The binder covered a patch of a bacterial pyridoxamine 5'-phosphate oxidase family protein where a strand, helices and connecting loops presented a mixture of hydrophobic, amide and acidic side chains.

Target sequence: MIIVEKAGELIAKSSEITLASINENGYPRICVLSKTKSEGIRKLWVSTGTNSVKVRHFIENPKASACICIDGNSITLLGRVSIMQDPIIKKEMWLDWFINHYSGGIDDPNYCILEFETIEATLWIDGEFVTVGGDQI

Starting minibinder, 80 residues: MEELLREKISEYKDGETILIAHPPKMLIKVFNTAQKVIKELGKDIVPNIAKRNGEYNILIRPKGGKPDEDRETTVYIDLN

All structures and binding outcomes here were computed, and none was measured. Below, residues belong to the binder unless marked as the target's.

The first mutant carried proline in place of Ile49 and glutamine in place of Lys66. Ile49, on strand 2, lay against target Ile83 and Gln85, making a backbone hydrogen bond to the latter; loop residue Lys66 grazed target Pro87. Predicted affinity fell sharply, and no reliable bound arrangement emerged. Proline lacks a backbone NH and distorts strands, making it the likelier cause.

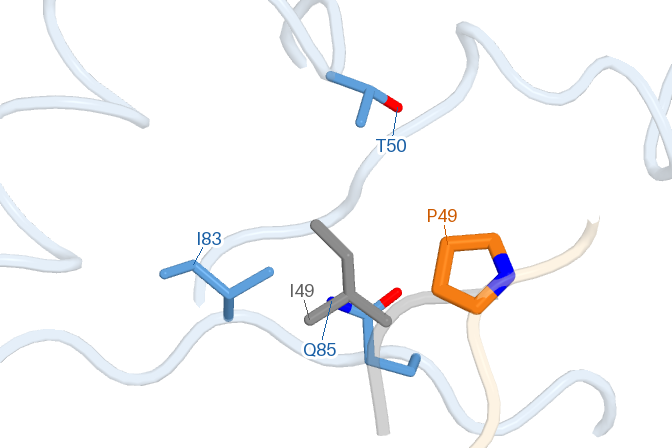
Proline (orange) in place of Ile49 (gray), with target Thr50, Ile83 and Gln85 (blue). These views use one predicted model apiece and draw its polar contacts as dashes; the discussion ignores those that don't recur across predictions.

Next came tyrosine in place of Asn48, which touched target Gln85, and serine in place of Arg61, which reached from strand 3 to target Pro87 and formed a salt bridge with target Asp107. The calculation disfavored the pair. Tyr48 met target Gln85 and Pro87 and hydrogen-bonded to target Asp107, but Ser61 made no lasting contact. The gains apparently could not replace arginine's reach and charge.

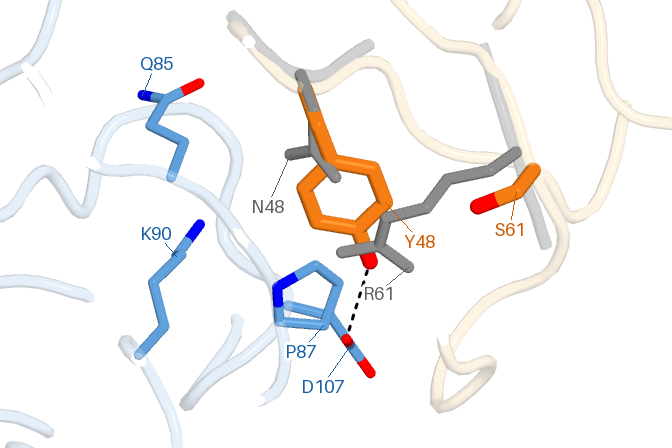
Tyrosine in place of Asn48 and serine in place of Arg61, with target Gln85, Pro87 and Asp107.

Alanine in place of Ile49 was paired with phenylalanine in place of Pro67, a loop residue resting on target Ile88. Predicted affinity was far lower, and the binder could not be placed with confidence. Alanine may have been too small to cover target Ile83, though the loop mutation could also have contributed.

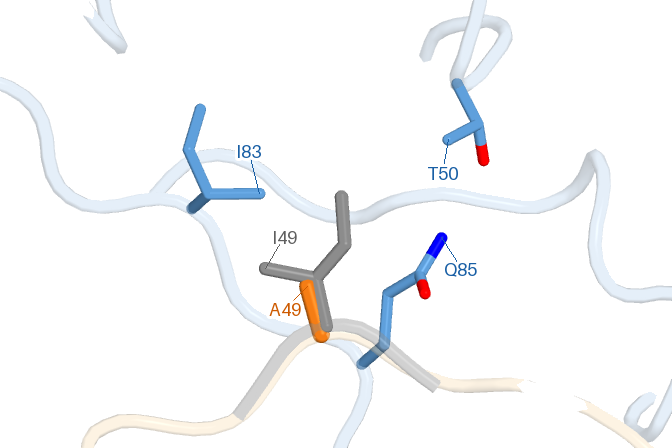
Alanine in place of Ile49, overlaid on the earlier pose, with target Ile83 and Gln85.

Glutamate in place of Lys29, a helix 2 residue with no stable target contact, accompanied tyrosine in place of the salt-bridging Arg61. This was predicted to impair binding. Glu29 stayed unengaged, Tyr61 still touched target Pro87, and Phe31 gained contact with target Gln85. The lost charge pair with target Asp107 was the probable cost.

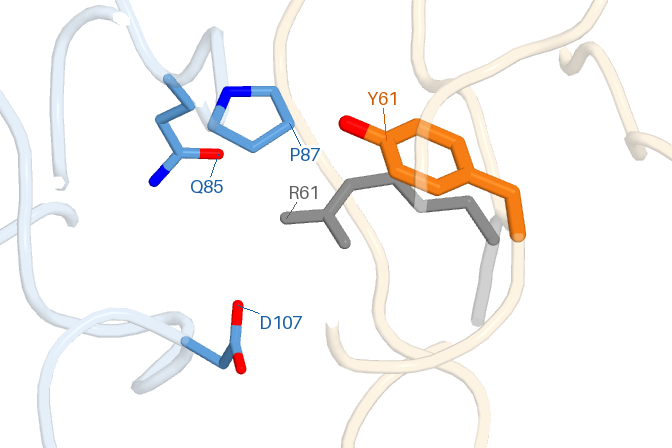
Tyrosine in place of Arg61, with target Gln85, Pro87 and Asp107.

Helix 2 then received methionine in place of Ile28, which contacted target Ile59, and aspartate in place of Gln35, which contacted target Pro109. Predicted affinity rose, and this mutant replaced the starting design as the running best. Both contacts survived, and Met28 also reached target Thr50 and Asn51. Its longer, flexible chain plausibly fitted the surface more fully, although neither mutation was tested alone.

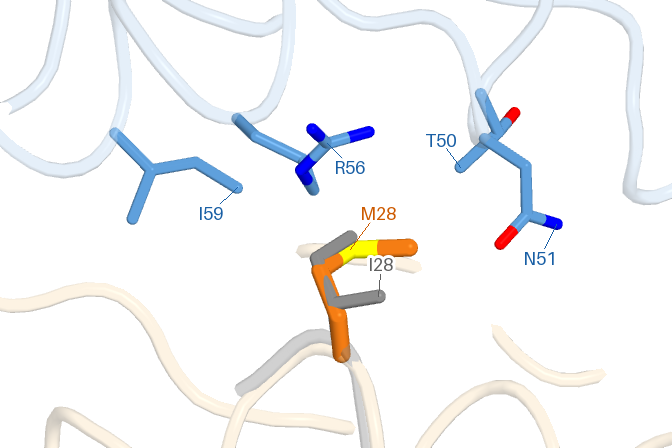
Methionine in place of Ile28, with target Thr50, Asn51 and Ile59.

On strand 2, serine in place of Pro47 altered a neighbor of target Pro109, while lysine in place of Ile49 altered the partner of target Ile83 and Gln85. The combination was predicted to be strongly deleterious and gave no dependable model of the complex. A charged side chain probably suited this partly nonpolar site poorly, and losing proline may have loosened the strand.

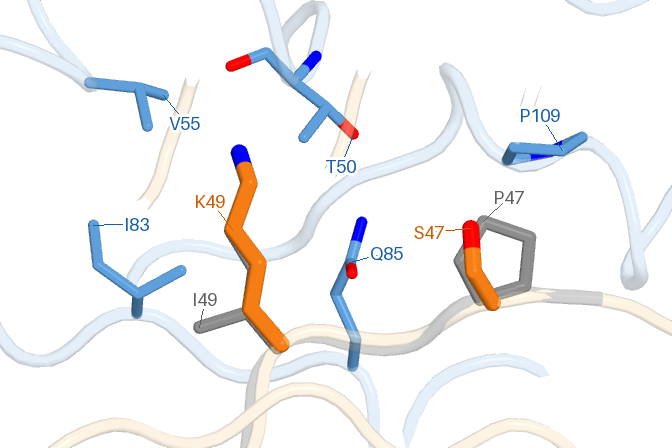
Lysine in place of Ile49 and serine in place of Pro47, overlaid on the earlier pose, with target Ile83, Gln85 and Pro109.

Another mutant had tyrosine in place of Val46, which brushed target Asp107 and Pro109 from strand 2, and histidine in place of Lys63, a loop residue against target Asp107. Predicted affinity was lower. Both new residues touched that aspartate, and Tyr46 hydrogen-bonded to it, so contacts alone did not explain the result. Removing a positive charge beside an acid may have mattered.

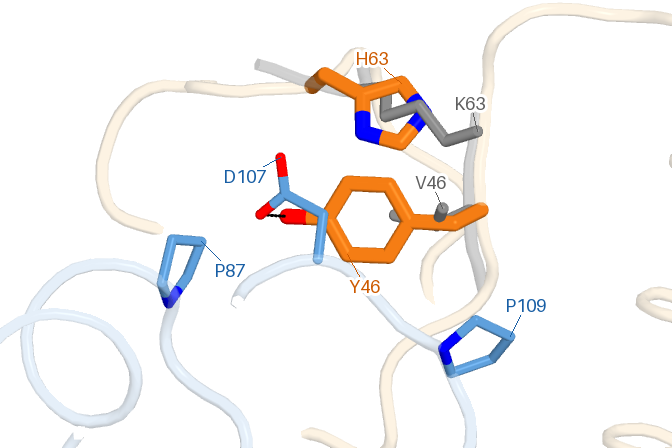
Tyrosine in place of Val46 and histidine in place of Lys63, with target Asp107 and Pro109.

Two aromatics changed together, with leucine in place of Phe31 and tryptophan in place of Tyr56. From helix 2, Phe31 spanned target Thr50 and Pro109; from strand 3, Tyr56 covered target Ile59 and Ile83 and hydrogen-bonded to the latter's backbone. Predicted affinity fell steeply. Leu31 missed the proline, and Trp56 lost the hydrogen bond. Despite some new contacts, Leu27 and Met28 left target Ile59 and Asn48 left target Gln85, suggesting a shifted interface.

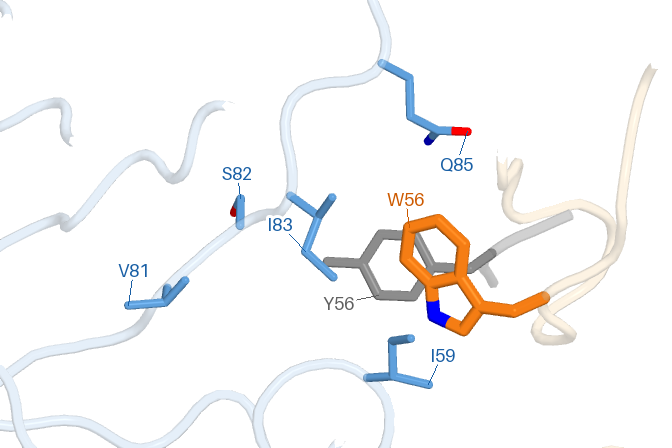
Tryptophan in place of Tyr56, with target Ile59, Ile83 and Gln85.

Glutamine in place of Ile49 and serine in place of Tyr56 changed both side chains lying against target Ile83. The calculation strongly disfavored this mutant and left its position on the target uncertain. The polar replacements presumably stripped hydrophobic cover from that isoleucine.

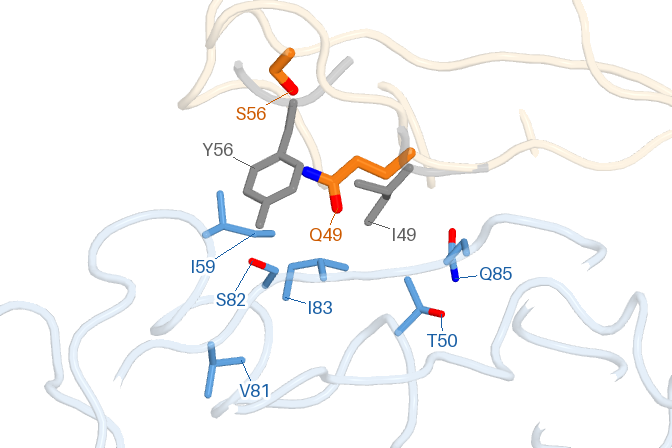
Serine in place of Tyr56 and glutamine in place of Ile49, overlaid on the earlier pose, with target Ile59, Ile83 and Gln85.

Strand 2 next took leucine in place of Val46, at the fringe of target Asp107 and Pro109, and alanine in place of Asn48, beside target Gln85. These mutations were predicted to be beneficial and joined the running best. Leu46 settled against target Asp107, while Ala48 only skimmed the glutamine. Arg61 gained a hydrogen bond to the backbone of target Gln85, and Asp68 a backbone hydrogen bond to target Asp86. The smaller alanine perhaps made room for them.

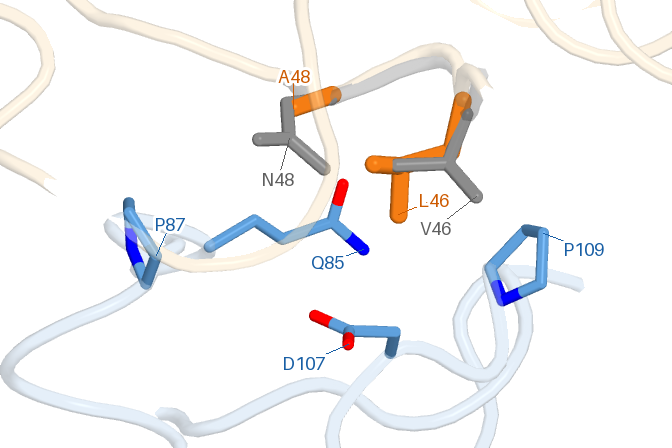
Leucine in place of Val46 and alanine in place of Asn48, with target Gln85, Asp107 and Pro109.

Alanine in place of Val30, a helix 2 residue without a regular target partner, came with histidine in place of Arg61, now engaging target Gln85 and Pro87. Predicted affinity fell. Leu46 added contact with target Pro109, but His61 hardly reached target Pro87, and both newly acquired hydrogen bonds disappeared. Histidine was probably too short to stand in for arginine.

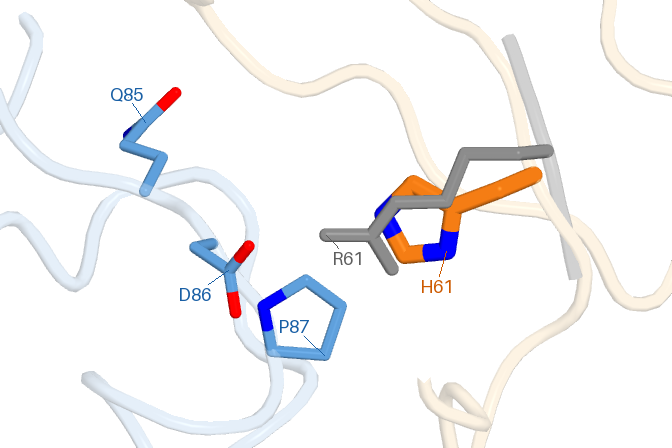
Histidine in place of Arg61, with target Gln85, Asp86 and Pro87.

The following mutant put isoleucine in place of Phe31, between target Thr50 and Pro109, and glycine in place of Leu46, against target Asp107. It was predicted to impair binding severely. Ile31 retained only the proline contact, and Gly46 held none. Like leucine earlier, isoleucine seemed unable to match the ring's span, while glycine may also have destabilized the strand.

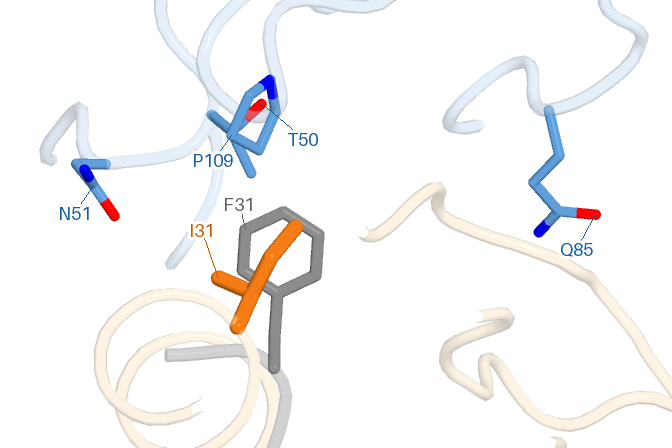
Isoleucine in place of Phe31, with target Thr50 and Pro109.

Lysine in place of Leu46 and lysine in place of Gly64 changed two partners of target Asp107, the loop glycine being linked through a backbone hydrogen bond. Predicted affinity was much lower. Neither lysine paired with the aspartate: Lys46 touched target Pro109, and Lys64 found no consistent partner. The loop may have needed glycine's backbone freedom, and nearby opposite charges did not guarantee a salt bridge.

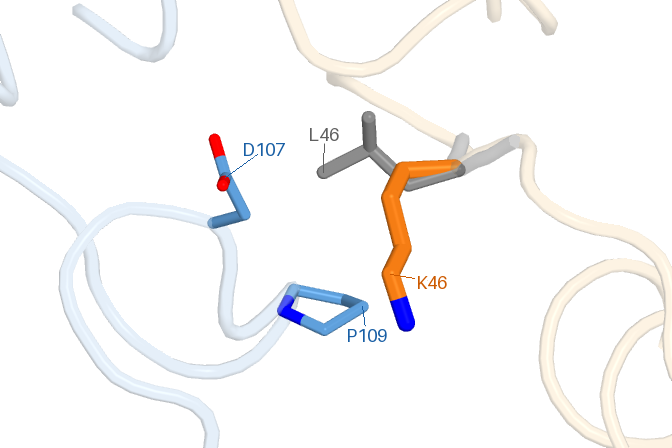
Lysine in place of Leu46, with target Asp107 and Pro109.

Tryptophan in place of Tyr56 and histidine in place of Arg61 were then combined, replacing residues hydrogen-bonded to the target backbone at Ile83 and Gln85, respectively. The pair was heavily disfavored by the calculation. Trp56 still covered target Ile59 and Ile83, and His61 touched target Pro87, but both hydrogen bonds vanished, as did that of Asp68. Packing alone appeared insufficient.

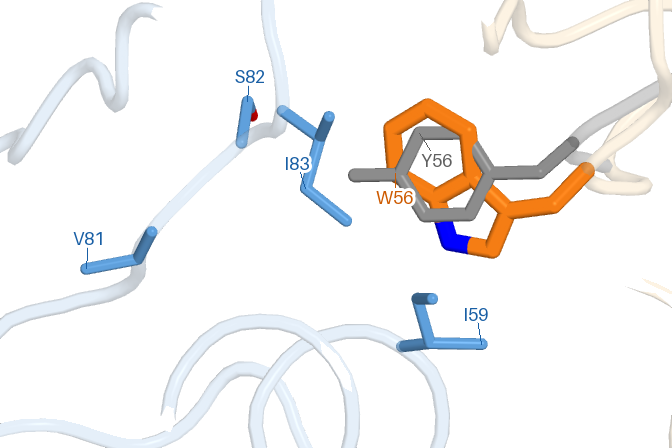
Tryptophan in place of Tyr56, with target Ile59, Val81, Ser82 and Ile83.

Methionine in place of Asn32, which hydrogen-bonded from helix 2 to target Asn51, was tried with lysine in place of Tyr56, over target Ile59 and Ile83. The mutations were predicted to be highly deleterious, leaving no trustworthy binding geometry. Methionine lacks the amide's hydrogen-bonding groups and lysine likely suited the isoleucines poorly, so either could have been responsible.

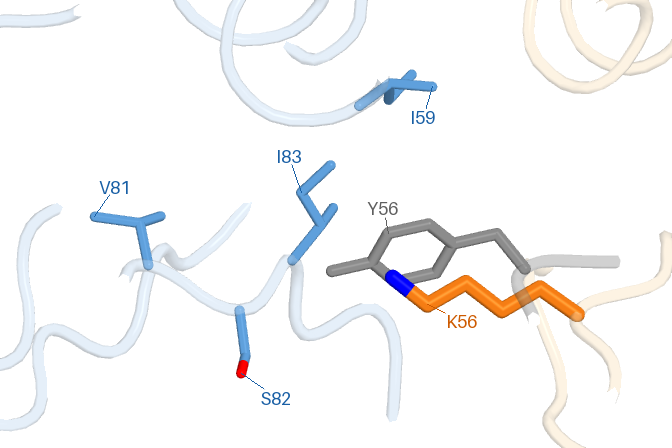
Lysine in place of Tyr56, with target Ile59 and Ile83.

Threonine in place of His22, in a loop, and glutamate in place of Lys29 changed two residues lacking persistent target contacts. Predicted affinity was higher, and both were kept. Neither new residue engaged the target, but Lys25 formed a salt bridge with target Glu60. Leu46 took over target Pro109 from Pro47, and Gly64 lost its hydrogen bond. The effect was presumably indirect, perhaps a repositioning of helix 2, and could not be assigned to either mutation.

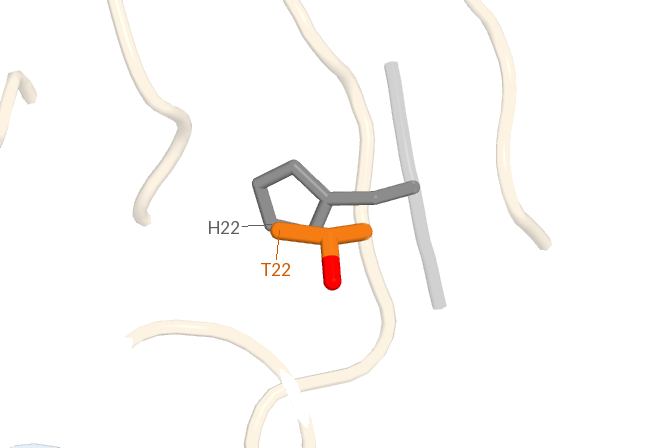
Threonine in place of His22, with no target residue near enough to draw.

That mutant was the overall best, with predicted affinity far above the start and a confidently modelled interface. It carried Thr22, Met28, Glu29, Asp35, Leu46 and Ala48.

Final sequence: MEELLREKISEYKDGETILIATPPKMLMEVFNTADKVIKELGKDILPAIAKRNGEYNILIRPKGGKPDEDRETTVYIDLN

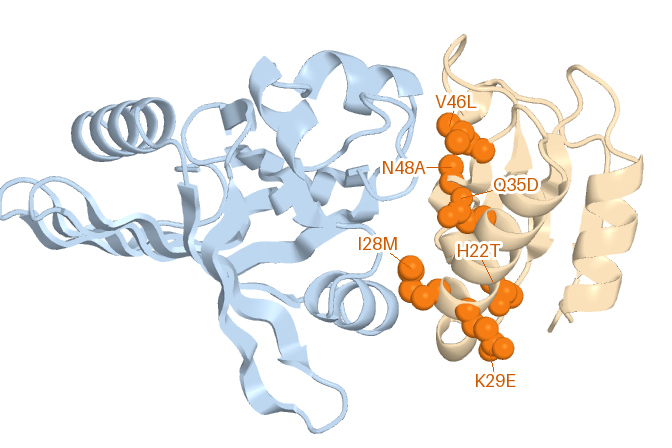
The final complex, with the target pale blue, the binder pale orange and mutated side chains as orange spheres.

Because mutations came in pairs, individual preferences remained inferences. The predictions favored a hydrophobic center: isoleucine at binder position 49 against target Ile83 and Gln85, tyrosine at 56 combining packing with a hydrogen bond to the target backbone, phenylalanine at 31 spanning target Thr50 and Pro109, and methionine at 28 reaching target Thr50, Asn51 and Ile59. Around it, they favored arginine at 61, leucine at 46, a small residue at 48, and lysines at 25 and 63 beside target Glu60 and Asp107. They disfavored mutants with proline, small or polar residues at 49, aliphatic residues at 31, any tested replacement at 56 or 61, or added lysines at 46 and 64.